The starting design is a 64-residue helical minibinder that lies against its target, a PTS EIIA type-2 domain-containing protein, with its second and third helices.

Target sequence: MGTLARMVRQECVLLDVDVSAKAEILSCLIQSLYDAGYLSDTELLRRDIMAREAQASTNIGYGCAVPHAHSAALDKSLLAIARLAHPLEADTPDGQPVNLVFLLAGPRDSAGLHLKLLSKLVRLLHDADLRQALLSAADSQAICHLLLEKDT

Starting design: SLEEVERLPQEHPVVKRVFLRAFRILMIEQEEVERQGTEDVEAVRRDLAERLQALYEDLVAQAQ

Co-folded model of the target and the binder:
Amino acid sequence: MGTLARMVRQECVLLDVDVSAKAEILSCLIQSLYDAGYLSDTELLRRDIMAREAQASTNIGYGCAVPHAHSAALDKSLLAIARLAHPLEADTPDGQPVNLVFLLAGPRDSAGLHLKLLSKLVRLLHDADLRQALLSAADSQAICHLLLEKDT
Amino acid sequence: SLEEVERLPQEHPVVKRVFLRAFRILMIEQEEVERQGTEDVEAVRRDLAERLQALYEDLVAQAQ
């Protein structure tokens, strides 16, 4: 099992999220981490994500966004995923709207791990076959399996 | 690597924009690694350069 696949929790993979703004998507993902018991302070994590986003956009193109943060609200790094019911218009490098959001959140001292995870995630998401499989996946378990298969 | 992106022909402006977005995202995280002081900075820089080169090659290949 690769390092990226170990960060995903099936209960924090949300399908058909129907919202109209990136902030609402982030709220759904943050809430899923809290409800699953991984997060101690939802507002702290939200604040840390928004502070990182203010430095530079994390919309990477090909319909994907990778918001991420280091936060005292977590004691381990986790990946939460949202597939949107409707594409969200956003400032993206290729003009494509966003339909997959990958939130990477972890403790303040996890920058080395996060650099490796972000590098791998960005490269995996430029694989068109993987993106199509994620968009077509029947349930959250299938999404987790796809990441496991591709994460080497 | 950055110099290679700047040499990218004008018929691939979307590839350049996509790569530069990824480049900036990863460089910001590398700066955090350096600030934390817990890693071998030169090894981290070298590894990131290899990863960025591989990403660039993938993007160029897909544009063909």

Binder helix 2 supplies most of the interface. It runs from the target loop at P93 and D94, past T58 and H70, to the target helix carrying A111 and L115. Binder helix 3 follows that helix onward to R123 and H126. All structures and effects on binding here are computed predictions, presumably reasonable but not measured.

## Variant 1: R24L

The binder is altered by R24L, at a helix 2 arginine that rests against target A56. Its predicted grip stays about as it was, and the starting design remains the incumbent. Leucine touches the same alanine, which suggests that this contact needs only some hydrocarbon, with or without a charge.

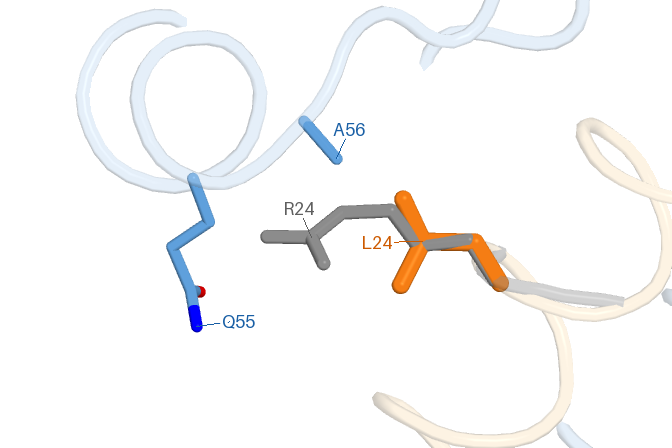
R24L beside target Q55 and A56, with the old side chain in gray, the new one in orange and target residues in blue. The close-ups each come from a single predicted structure, whose polar contacts are dashed; only those that persist from model to model count as bonds in the text.

## Variant 2: R17K/E29Q

On helix 2, R17 lies against target P93 and hydrogen-bonds to its backbone, while E29 hydrogen-bonds to target H70 and touches H114, L115 and L118. Swapped into the incumbent, R17K/E29Q makes little difference to predicted binding and is not kept.

K17 still touches P93 but loses the hydrogen bond. Q29 keeps the bond to H70 and adds one to the backbone of target A111, so a neutral amide seems able to stand in for the carboxylate.

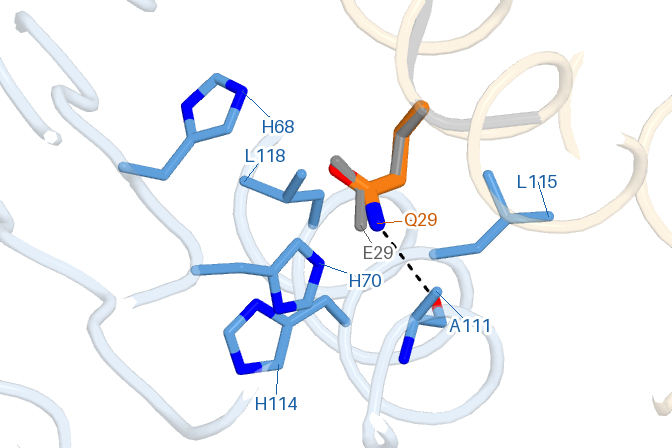
E29Q among target H68, H70, A111, H114, L115 and L118.

## Variant 3: I25M/R51I

I25 on helix 2 touches target T58, and R51 on helix 3 touches target S119. With I25M/R51I in place, the binder is predicted to match the incumbent, which stays.

The flexible methionine reaches beyond T58 to target I60, V66 and H68, and I51 meets target S119 and R123. The wider contact brings no evident benefit.

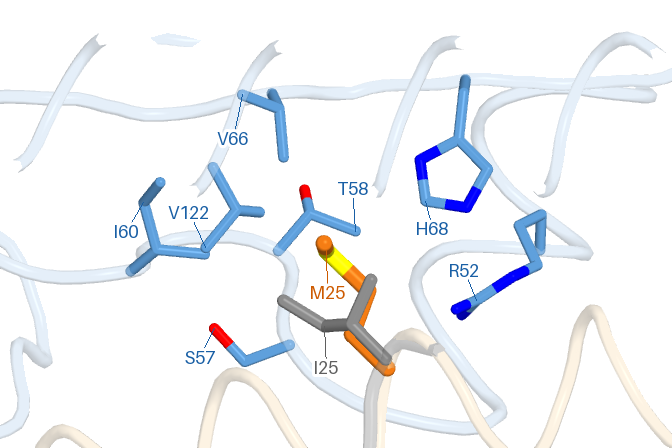
I25M with target T58, I60, V66, H68 and their neighbors.

## Variant 4: A22Y/V33L

A22Y/V33L enlarges two helix 2 residues: A22, which only grazes target V122, and V33, which sits against target A111 and L115. This form is predicted to grip the target less tightly and is dropped.

Y22 contacts target I60 and V122, while L33 keeps A111 and trades L115 for G112. Binder L55 also loses contact with target H126. The added bulk may disturb how the helices sit, but neither substitution can be blamed individually.

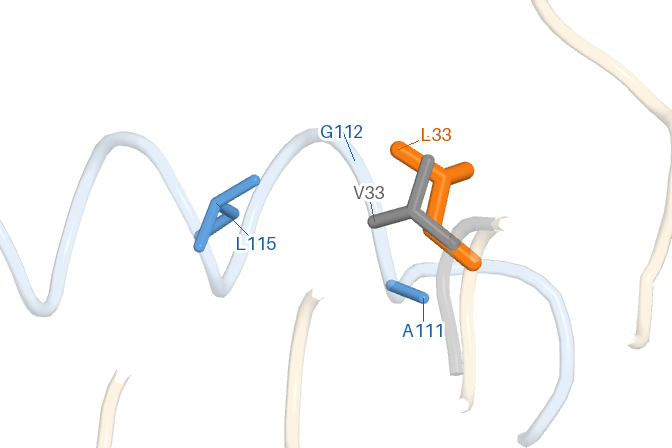
V33L beside target A111, G112 and L115.

## Variant 5: I25M

I25M now comes alone, replacing the isoleucine next to target T58. The binder bearing it performs like the incumbent in the predictions, so isoleucine stays.

Methionine again reaches target I60, V66 and H68. There is apparently room for a longer side chain, though the cost of ordering a flexible one may cancel the extra packing.

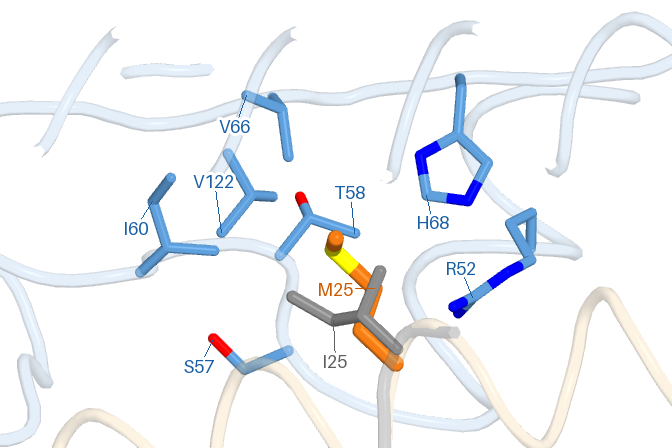
I25M near target R52, T58, I60, V66 and H68.

## Variant 6: E32Y

E32Y puts an aromatic ring in place of a helix 2 glutamate that touches target A111. Predicted affinity stays about the same, and the substitution is set aside.

Y32 keeps A111, reaches target H70 and hydrogen-bonds to the backbone of target R108. Meanwhile binder L26 loses target L115 and binder Q36 loses its packing against target D109, so gains and losses may balance.

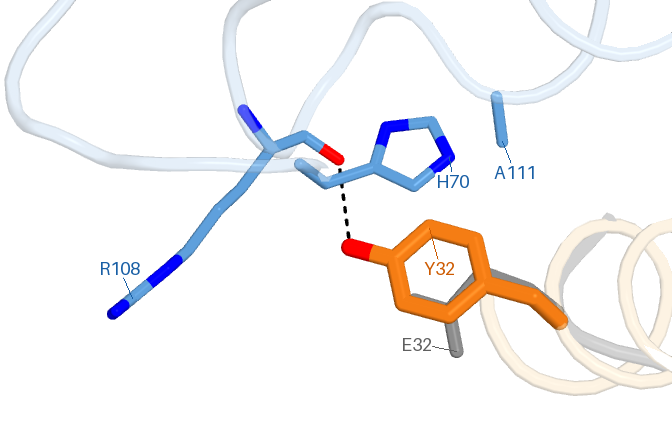
E32Y with target H70, R108 and A111.

## Variant 7: R24K

The binder is altered by R24K, which keeps a positive charge beside target A56. Its modelled grip is essentially unchanged, and the incumbent stands. Lysine makes the same contact as arginine and leucine, suggesting a tolerant position at the rim of the interface.

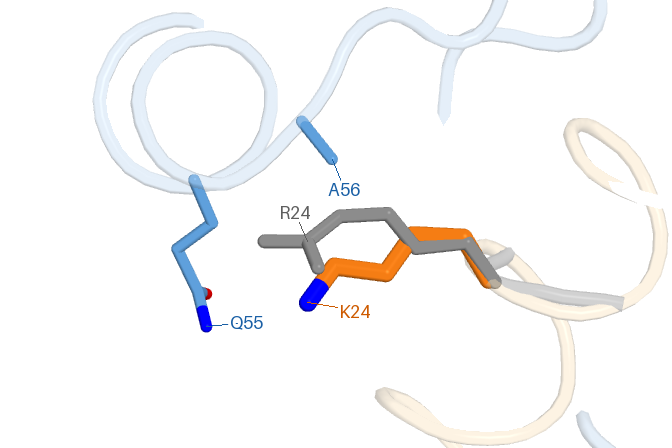
R24K beside target Q55 and A56.

## Variant 8: R21K

R21 on helix 2 lies against target S57 and P93, hydrogen-bonding to S57 and the backbone of N59. Swapped into the incumbent, R21K does not appreciably alter computed binding and is not carried forward.

K21 bonds to the S57 backbone instead and touches target I60 and P93, while binder Q36 gains a bond to the backbone of target A111. The loop around S57 seems to accommodate either long, basic side chain.

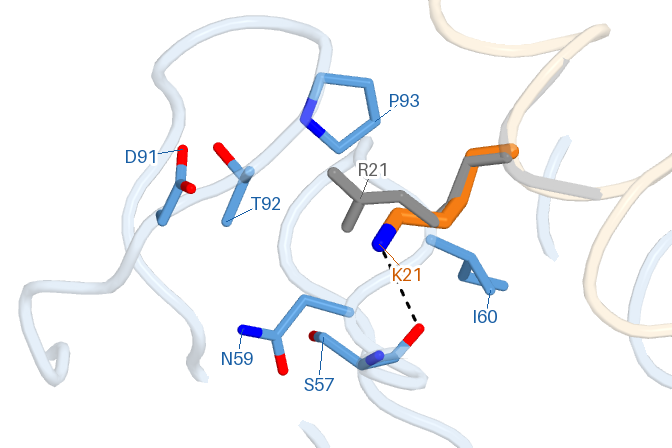
R21K among target S57, N59, I60, D91, T92 and P93.

## Variant 9: R21N/E29P

R21N/E29P replaces both the arginine bonded to target S57 and N59 and the glutamate bonded to target H70. With the pair in place, the binder is predicted to underperform the incumbent, and neither is kept.

N21 holds on to target N59 and P93 but loses S57. P29 touches only target L115, giving up H70, H114 and L118. Proline also lacks the backbone NH that a helix relies on, making it the likelier cause, although this variant does not isolate it.

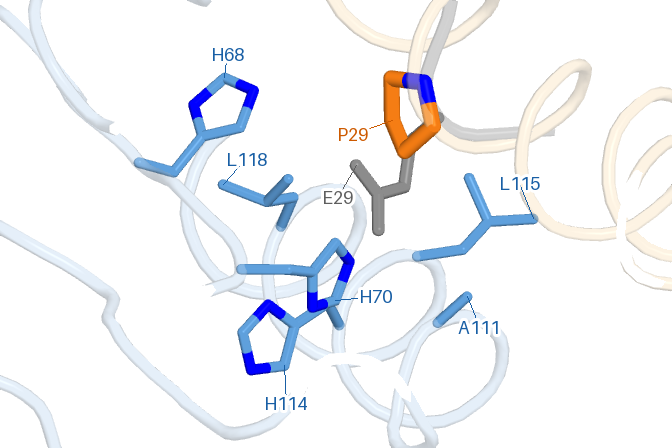
E29P with target H68, H70, A111, H114, L115 and L118.

## Variant 10: Q30F

Q30 on helix 2 makes only glancing contact with target L115. The Q30F form is predicted to grip the target more tightly and becomes the incumbent.

The phenylalanine ring settles against L115. As the only substitution, it earns the credit, probably because it covers a hydrophobic leucine that the polar glutamine hardly engages.

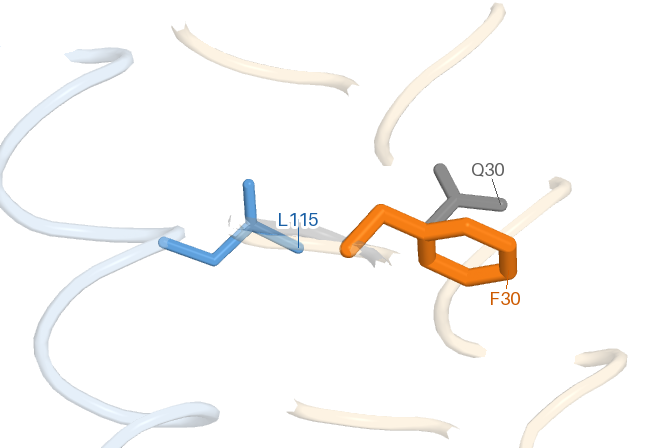
Q30F beside target L115.

## Variant 11: R51Q

In the incumbent, which now carries F30, R51 of helix 3 just brushes target K116 and S119. The binder bearing R51Q is computed to perform like the incumbent, so arginine stays.

Q51 hydrogen-bonds to target R123. An exposed bond of this kind may be worth little, since water can satisfy the same groups.

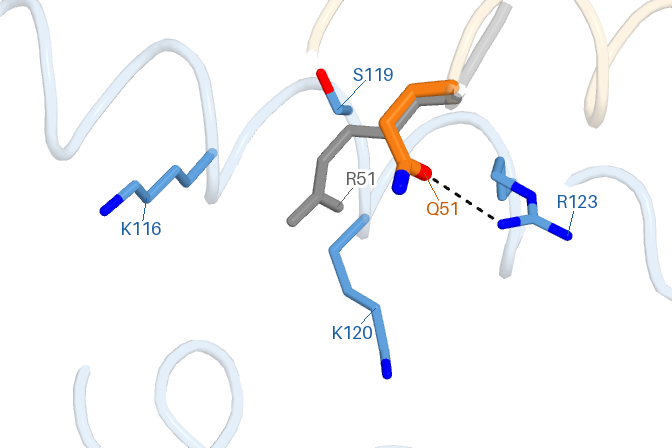
R51Q with target K116, S119, K120 and R123.

## Variant 12: F30Y/R51Q

F30Y/R51Q adds a hydroxyl to the ring against target L115 and again replaces the arginine near target K116 and S119. Predicted affinity holds about level, and the incumbent is retained.

Y30 still covers L115, Q51 now touches S119, and binder E39 gains contact with target G112. Since R51Q is also neutral alone, either aromatic ring appears to serve at position 30.

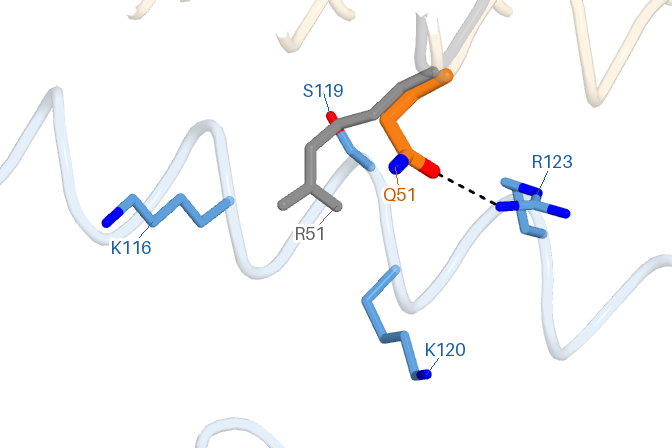
R51Q, from the paired variant, near target K116, S119, K120 and R123.

## Variant 13: E39R

The binder is altered by E39R, a charge reversal at a loop residue that only skims target G112. Its expected grip is much as before, and the substitution is not adopted.

R39 finds no lasting partner on the target, and binder V18 loses a contact with target H126. Position 39 is probably too peripheral for its charge to matter.

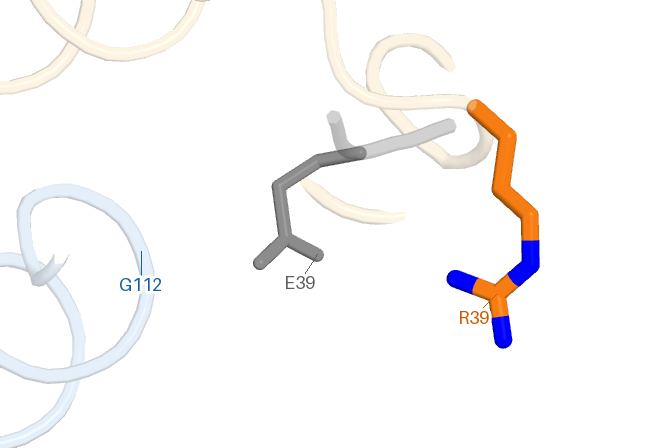
E39R with target G112.

## Variant 14: E32R/L48M

E32 on helix 2 touches target A111, while L48 on helix 3 lies just within reach of target L115 and S119. Swapped into the incumbent, E32R/L48M leaves predicted binding about the same and is not kept.

M48 rests against L115. R32 contacts target H70 and A111 but brings its positive charge near target R108, a repulsion that may offset the added packing.

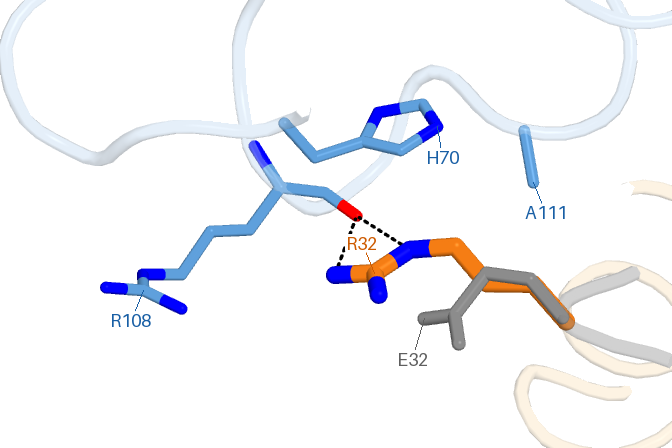
E32R beside target H70, R108 and A111.

## Variant 15: L59V

L59 on helix 3 touches target Y62 and H126. With L59V in place, the modelled binder appears to match the incumbent, and leucine stays.

The shorter valine keeps H126 but loses Y62. Binder R51 gains packing against target K116, as do binder A54 and D58 against target R123, so small adjustments along the helix may compensate.

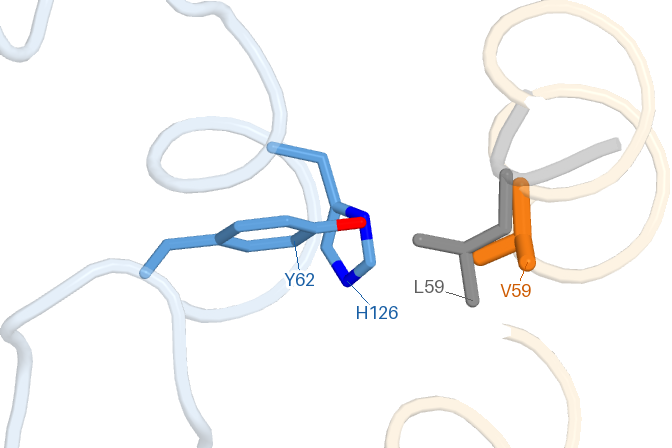
L59V with target Y62 and H126.

## Variant 16: V18I/Q36E

Toward opposite ends of helix 2, V18 touches target Y62, P93 and H126, and Q36 touches target D109 while bonding to the R108 backbone. The V18I/Q36E form is predicted to hold the target more tightly, and both substitutions join F30 in the incumbent.

I18 contacts target Y62, P93 and D94. E36 hydrogen-bonds to the backbone of target D109, S110 and A111, where a helix begins. Free NH groups at the start of a helix suit a carboxylate, which plausibly outweighs the nearby negative charge of D109. Neither substitution is tried alone, so their shares are unknown.

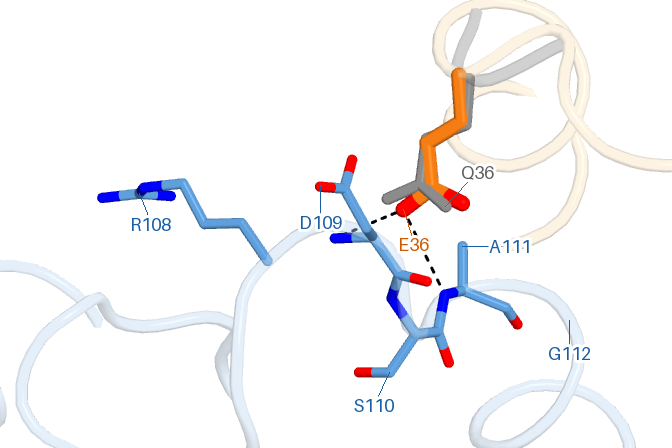
Q36E beside target R108, D109, S110, A111 and G112.

## Variant 17: R17W/L55H

R17 on helix 2 bonds to the backbone of target P93, and L55 on helix 3 lies against target V122, R123 and H126. The binder bearing R17W/L55H is predicted to perform like the incumbent, and the pair is set aside.

W17 hardly reaches P93. H55 keeps the leucine's partners and adds a hydrogen bond to H126. Among other shifts, binder I18 gains target H126 while binder L59 loses target Y62, so the changes may cancel.

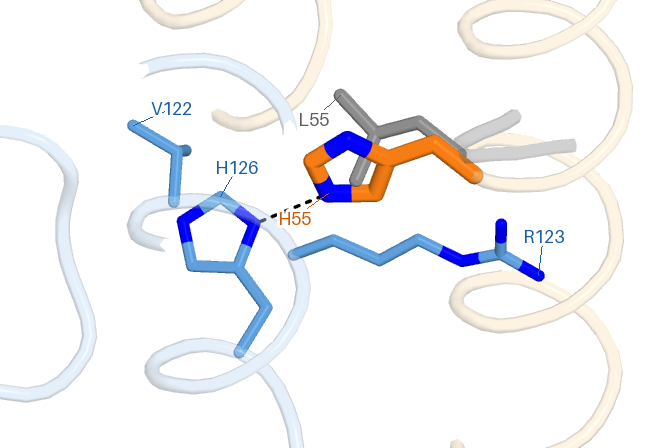
L55H with target V122, R123 and H126.

## The resulting design and what the target wants

The best design overall is V18I/Q30F/Q36E. It is predicted to bind better than the starting design, and its interface is modelled with confidence.

Final design: SLEEVERLPQEHPVVKRIFLRAFRILMIEFEEVEREGTEDVEAVRRDLAERLQALYEDLVAQAQ

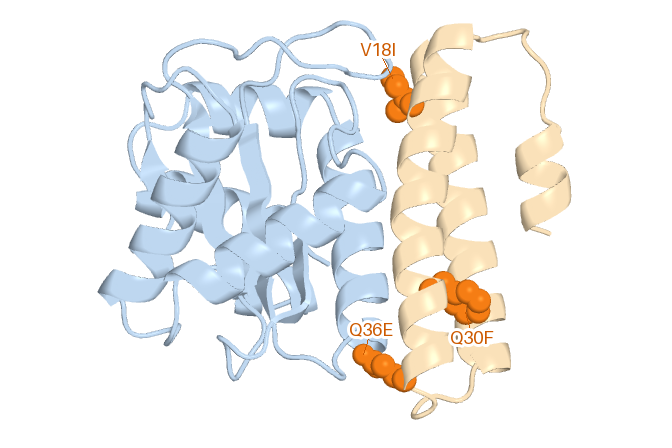
The whole final complex, with the target in pale blue, the binder in pale orange and the side chains that differ from the start as orange spheres.

The predictions favor hydrophobic cover around target L115, supplied by binder L26, L48 and an aromatic ring at position 30, where phenylalanine helps and tyrosine appears equivalent. They also favor, as a pair, isoleucine at 18 against target Y62 and P93 and glutamate at 36 facing the target backbone from D109 to A111.

The rest of the modelled interface uses a long basic residue at binder position 21 near target S57, glutamate or glutamine at 29 for target H70, and binder L55 and L59 near target H126, with a salt bridge from binder D58 to target R123. Binder positions 17, 24, 25, 32, 39, 48, 51, 55 and 59 tolerate the substitutions tried, but extra contacts there bring no predicted gain. The combinations to avoid are added bulk at 22 and 33, and a shortened residue at 21 together with proline at 29, in the middle of the main binding helix.